A binder for 3-isopropylmalate dehydratase from Burkholderiales faces a mixed chemical problem. The site combines greasy helical surfaces with charged side chains and exposed loop backbone, so the binder must cover nonpolar groups without leaving polar ones buried and unpaired. Every structure and binding effect described here comes from computation, and none from measurement.

The target sequence is: MTNWIQQGNAHVLGDNVPHDGGMISFDKVIGRVIDPEELTPLLFKEVDPTLASRIGPGDFIVAGKNFLAGKAHNNALYALKALGVGILCESMGVRAYQGVYNLPVLCLKDCKDISHLIGDGDALQVNYQTGEVRNLSSGQDYSFSPMPTGVQSIIEQGGTLGMLTQHLKNNPQLGELA

The starting design, a 68-residue minibinder that meets the target with two helices, is: MTQEEKQQEILEDFKEDAREYIEGLEKKAKKASGLERIFLEFFIKLNKQVFKEELEQMKEKFKKENEQ

The two are predicted to dock like this:
Amino acid sequence: MTNWIQQGNAHVLGDNVPHDGGMISFDKVIGRVIDPEELTPLLFKEVDPTLASRIGPGDFIVAGKNFLAGKAHNNALYALKALGVGILCESMGVRAYQGVYNLPVLCLKDCKDISHLIGDGDALQVNYQTGEVRNLSSGQDYSFSPMPTGVQSIIEQGGTLGMLTQHLKNNPQLGELA
Amino acid sequence: MTQEEKQQEILEDFKEDAREYIEGLEKKAKKASGLERIFLEFFIKLNKQVFKEELEQMKEKFKKENEQ
Repeated sequence: MTNWIQQGNAHVLGDNVPHDGGMISFDKVIGRVIDPEELTPLLFKEVDPTLASRIGPGDFIVAGKNFLAGKAHNNALYALKALGVGILCESMGVRAYQGVYNLPVLCLKDCKDISHLIGDGDALQVNYQTGEVRNLSSGQDYSFSPMPTGVQSIIEQGGTLGMLTQHLKNNPQLGELA
Repeated sequence: MTQEEKQQEILEDFKEDAREYIEGLEKKAKKASGLERIFLEFFIKLNKQVFKEELEQMKEKFKKENEQ
């Protein structure tokens, strides 16, 4: 059962932060690195070199428009998944969002002005299912678009891998993979 | 240039990206057989439902922005 309500600290970023050369350096993308232990200390070094050391389990990346801009790679999202860090952003492209929820990583997109409403370091309680965000530092509450029910279903099944695994269990004639 | 024109461009870009993604999955499903085809057909149906929900949420968000 997915825990839709999370509590942690916000790490606020601006607009148009890409995956390649933003969330993680380009050499880790080309090398196809997905090991969370290798990636975690390197997160966002080209945006804010102090950020990786401040990101803790259960925290939130709070970003502006077009988060994960550019090519829809997902290498660094494995670090967020391992840490239980979610994403709140004002907008995200179709393919980037699919990469996020298929992994899965919890995300609310379409949060108007969120990177200006939330202060860096604020303590938040976020309900990803309903879109309700409570800022425990400021006392302000926000109600953003809820997570689409289809996305919730994908996440509850464990993303794309979980869905494939369930189909293999339901259809054992595919045989053993190894 | 206007906020409404930018919002409409965002909606059209979303629709085009979603259409392209679904078309890619449909091409893969057409070539697939057995369990792969069954999974892809299910996955296509689920993603179409997700895109429909996302589009409606974006329209509602923009409507509220314009009414403020």

Each candidate is built on the running best and compared with it. Replacements are always in the binder.

## Candidate 1: positions 35 and 54

Q: On the binder's second helix, L35 rests against target L174, while E54 touches target Y97 and P148 and forms a salt bridge with K109. What do L35->F and E54->Q do together?

A: Predicted binding is essentially unchanged, so the starting design stays. F35 meets target L164 and L168 instead, and Q54 keeps only Y97. Better nonpolar contact may be offsetting the lost salt bridge, though this pair alone cannot show that.

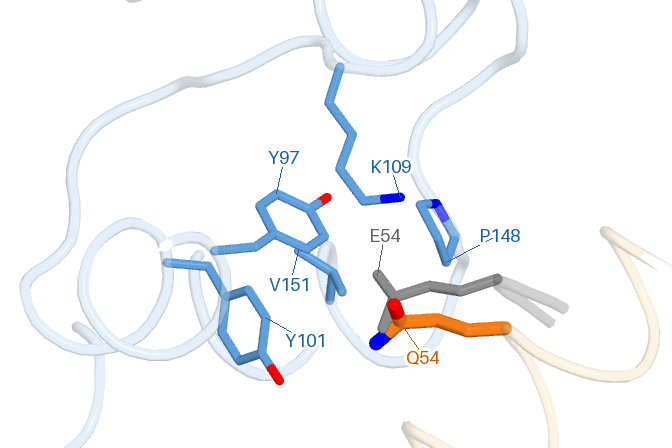
E54->Q is shown near target Y97, K109 and P148, with the old side chain gray, the new one orange and target residues blue, as in every close-up. The close-ups each come from a single predicted structure, whose polar contacts are dashed; only those that persist from model to model count as bonds in the text.

## Candidate 2: position 35

Q: What happens with L35->F alone, replacing the leucine that touches target L174?

A: It is predicted to be advantageous and becomes the running best. F35 spans target L164, L168 and L174, probably because a broad ring covers this leucine patch more fully. By comparison, E54->Q appears to have cancelled that gain in candidate 1.

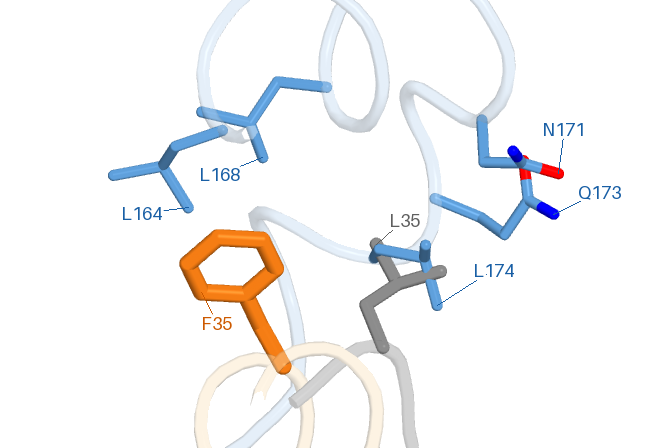
L35->F is shown with target L164, L168 and L174.

## Candidate 3: positions 43 and 53

Q: In the second helix, F43 lies against target M163. E53 touches target P148 and T149, hydrogen-bonding to the T149 side chain and the backbone of T149 and G150. How do F43->S and E53->Q fare?

A: The candidate is inferior by the score and is set aside. It cannot be placed reliably on the target, so its contacts offer no explanation, and neither replacement can be singled out.

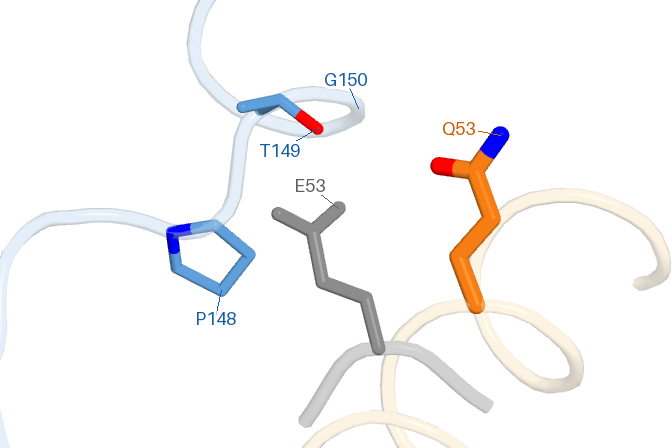
E53->Q is shown with target P148, T149 and G150.

## Candidate 4: position 50

Q: V50, in the second helix, sits against target G150. What does the extra carbon of V50->I do?

A: Predicted binding is greatly improved, making this the running best. I50 reaches target V151 as well as G150, and binder E65 gains a salt bridge with target K112. Glycine has no side chain, so it plausibly leaves room that isoleucine fills better than valine.

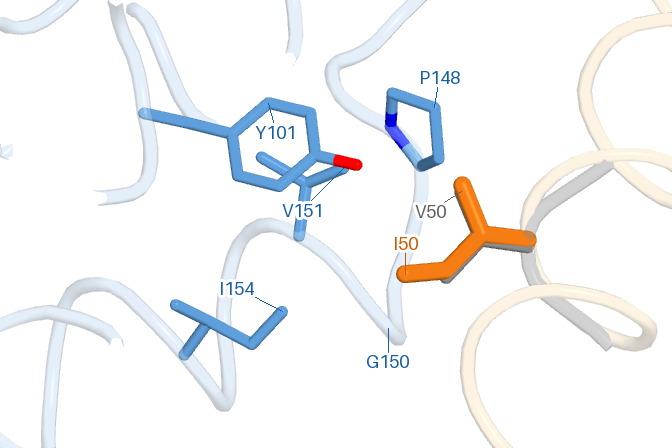
V50->I is shown with target G150, V151 and I154.

## Candidate 5: positions 21 and 53

Q: Y21, on the first helix, lies across target V94, R95 and Q98 and hydrogen-bonds to Q98. E53 touches target P148 and hydrogen-bonds to T149. What follows from Y21->L with E53->Q?

A: The pair is predicted to be strongly deleterious and is dropped. No trustworthy arrangement of the complex emerges. Leucine cannot make tyrosine's hydrogen bond, but this candidate cannot separate that loss from the change at 53.

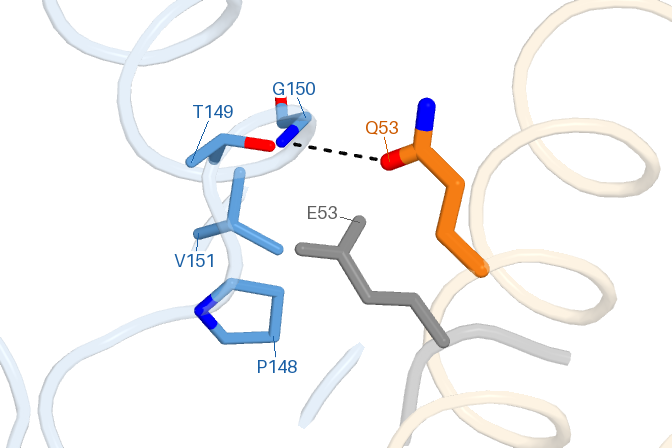
E53->Q is shown beside target P148, T149, G150 and V151.

## Candidate 6: positions 39 and 43

Q: A turn apart on the second helix, F39 contacts target T160, M163 and L164, and F43 contacts T160 and M163. How does the design respond to F39->Y and F43->Q?

A: It is predicted to bind better, and both replacements are carried forward. Y39 covers target T160, L161 and L164, while Q43 only grazes T160. Binder F35 gains target L161, I38 trades L174 for L164, and D17 gains a hydrogen bond to the V94 backbone, although E54 loses Y97. The binder seems to settle differently, and the credit belongs to the pair.

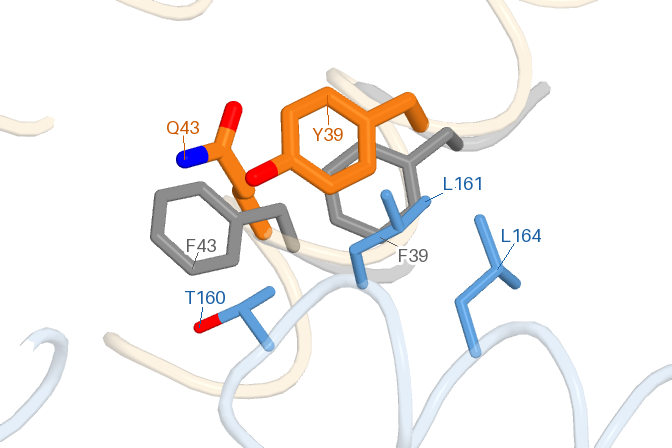
F39->Y and F43->Q are shown with target T160, L161 and L164, the old binder laid onto the new pose.

## Candidate 7: positions 42 and 65

Q: F42, in the second helix, nestles among target T160, M163, L164 and H167. Near that helix's end, E65 pairs with target K112. What comes of F42->Y and E65->Y?

A: Predicted binding is sharply reduced, and neither is kept. The model leaves the binder's placement uncertain. A hydroxyl crowded in at 42 or the lost charge at 65 could each be responsible.

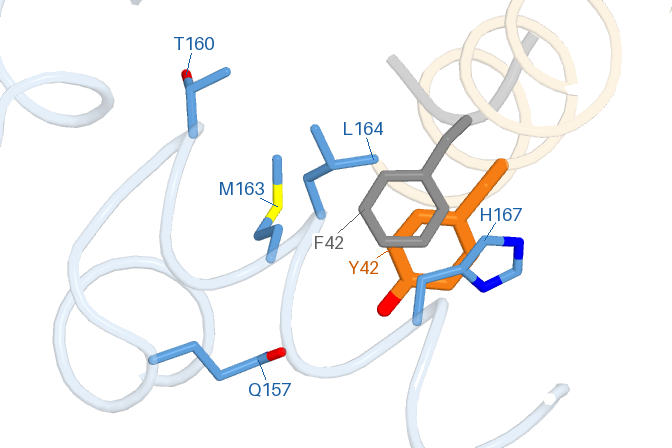
F42->Y is shown among target T160, M163, L164 and H167.

## Candidate 8: position 54

Q: E54 now touches target P148 and holds its salt bridge with K109. What is the effect of E54->M?

A: It is predicted to be very damaging and is discarded. M54 contacts target Y97 and P148, and binder I50 gains Y101, but the salt bridge disappears, as does D17's bond to the target backbone. Together with candidate 1, this suggests that the negative charge matters more than added nonpolar contact.

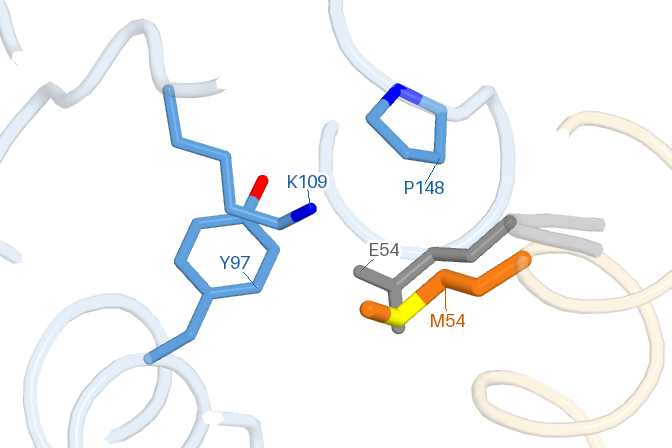
E54->M is shown with target Y97, K109 and P148.

## Candidate 9: position 39

Q: Y39 covers target T160, L161 and L164. How does Y39->D compare?

A: The candidate is predicted to bind far worse, so tyrosine stays. D39 touches only L164. Binder E54 regains target Y97, but F35 loses L161, I38 loses L164 and D17 loses its backbone bond. A short, charged side chain probably covers these leucines poorly and is costly to strip of water.

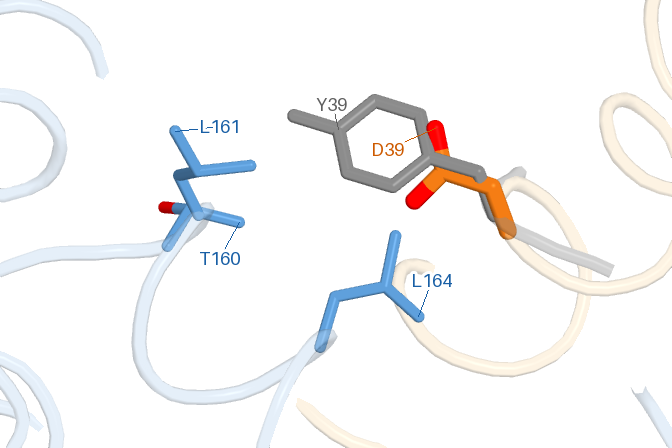
Y39->D is shown with target T160, L161 and L164.

## Candidate 10: positions 17 and 61

Q: D17, on the first helix, touches target V94 and hydrogen-bonds to its backbone. K61, late in the second, brushes target D110 and S145. What do D17->Q and K61->M bring?

A: This candidate is superior by the score and becomes the running best. Q17 keeps both interactions with V94, and M61 lies against D110. Binder E54 recovers target Y97, while N47 loses a hydrogen bond to Y101. Neutral side chains may be easier to bury here, but the contacts do not clearly explain the gain or divide it between the replacements.

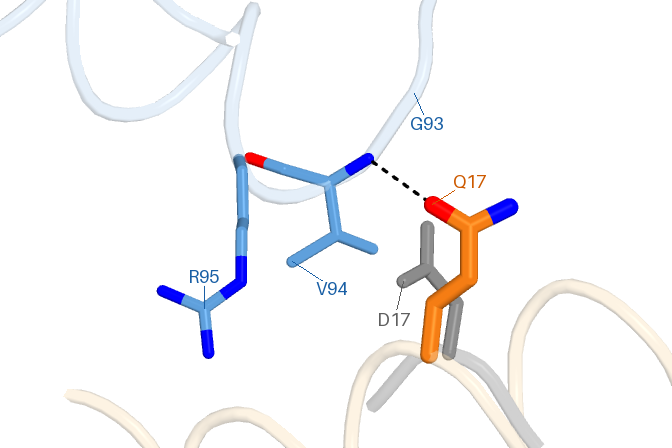
D17->Q is shown with target G93, V94 and R95.

## Candidate 11: position 21

Q: Y21 still spans target V94, R95 and Q98, with a hydrogen bond to Q98. What does Y21->L do by itself?

A: Predicted binding is reduced, and the replacement is not kept. L21 touches the same residues but lacks the hydrogen bond. Binder N47 and I50 both pick up target Y101, which apparently does not make up for losing the ring and its hydroxyl.

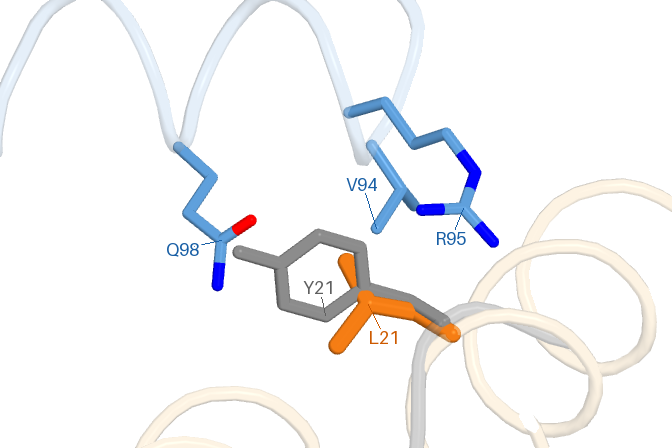
Y21->L is shown with target V94, R95 and Q98.

## Candidate 12: positions 53 and 58

Q: E53 touches target P148 and T149 and hydrogen-bonds to T149 and G150. Further along the helix, M58 only skims target D110. What about E53->Q with M58->Y?

A: The pair is predicted to be neutral, leaving the running best in place. Q53 preserves the hydrogen bonds with less close packing, and Y58 touches and hydrogen-bonds to D110, while binder E54 loses target Y97. The effects may cancel, or both may be small.

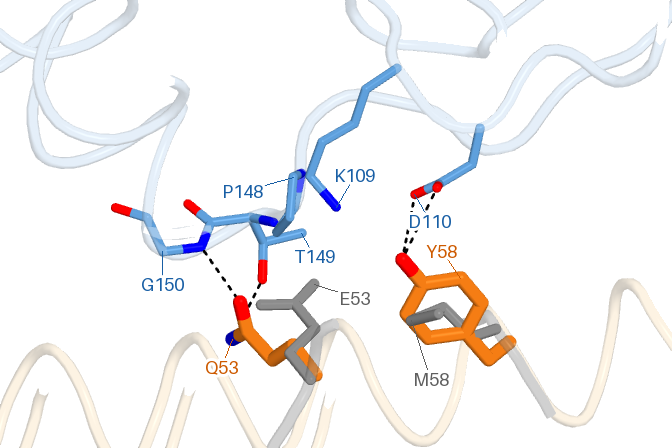
E53->Q and M58->Y are shown with target D110, P148, T149 and G150.

## Candidate 13: position 58

Q: Starting again from M58, at the fringe of target D110, what does M58->Y do alone?

A: Predicted binding is about the same, so methionine stays. Y58 again bonds to D110, binder N47 regains target Y101, and E54 loses Y97. A hydrogen bond at the rim may merely replace one with water.

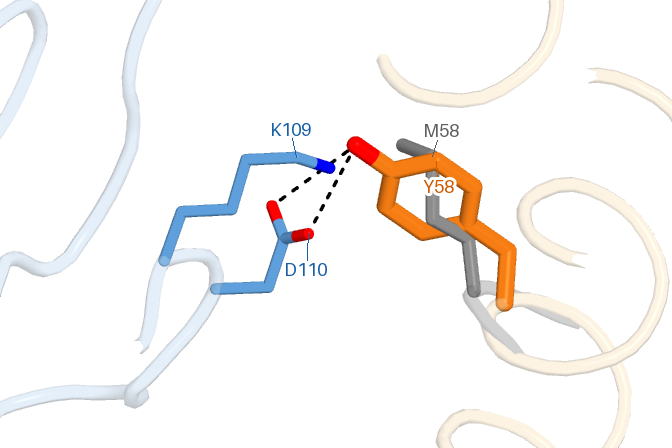
M58->Y is shown with target K109 and D110.

## Candidate 14: position 53

Q: E53 hydrogen-bonds to the target's T149 side chain and T149 and G150 backbone. What does E53->Q do alone?

A: It is predicted to be tolerated, without a gain, and is not adopted. Q53 keeps those bonds and touches target P148, while binder Q57 gains contact with P146 and E54 loses P148. Hydrogen bonding seems to matter more than charge here. That points toward F43->S and Y21->L in candidates 3 and 5, although those had different backgrounds.

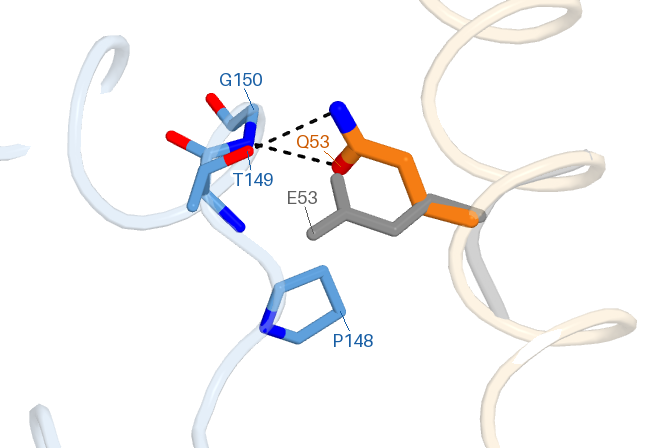
E53->Q is shown against target P148, T149 and G150.

## Candidate 15: positions 18 and 65

Q: A18, on the first helix, lightly contacts target V94, and E65 rests against target K112. How do A18->L and E65->P fare?

A: They are predicted to be severely deleterious and are dropped. No dependable model of the complex results. Leucine may crowd V94, or proline may disrupt the helix end, but neither is tried alone.

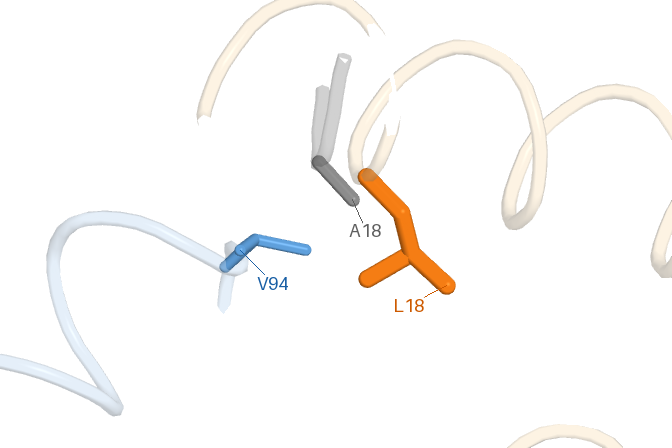
A18->L is shown beside target V94.

## What the target asks for

The overall best is candidate 10, carrying D17->Q, L35->F, F39->Y, F43->Q, V50->I and K61->M. It is predicted to bind far better than the starting design, with a confidently modelled interface.

Its sequence is: MTQEEKQQEILEDFKEQAREYIEGLEKKAKKASGFERIYLEFQIKLNKQIFKEELEQMKEMFKKENEQ

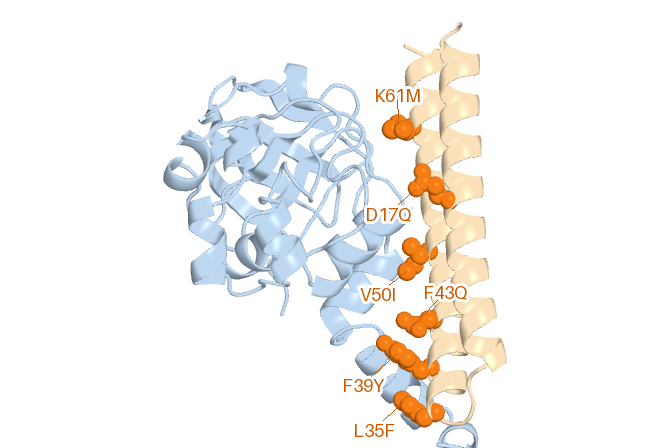
The final complex is shown with the target pale blue, the binder pale orange and side chains that differ from the start as orange spheres.

The predictions favor generous nonpolar cover of the target's T160 to L164 surface, with aromatic rings at binder positions 35 and 39, alongside I38, F42 and L46. They also favor isoleucine over valine at 50, against target G150 and V151.

On the polar side, they favor a negative charge at binder 54 for target K109, tyrosine at 21 for Q98, and glutamate or glutamine at 53 for the T149 and G150 backbone. Binder F14, Q17 and F51 cover target V94. Q43 and Y39 are supported as a pair, as are Q17 and M61, while tyrosine at 58 adds no predicted benefit.

The predictions argue against removing the charge at 54, putting aspartate at 39 or trading Y21 for leucine. F43->S, F42->Y, A18->L and tyrosine or proline at 65 also call for caution, though each fares poorly only in combination with another replacement.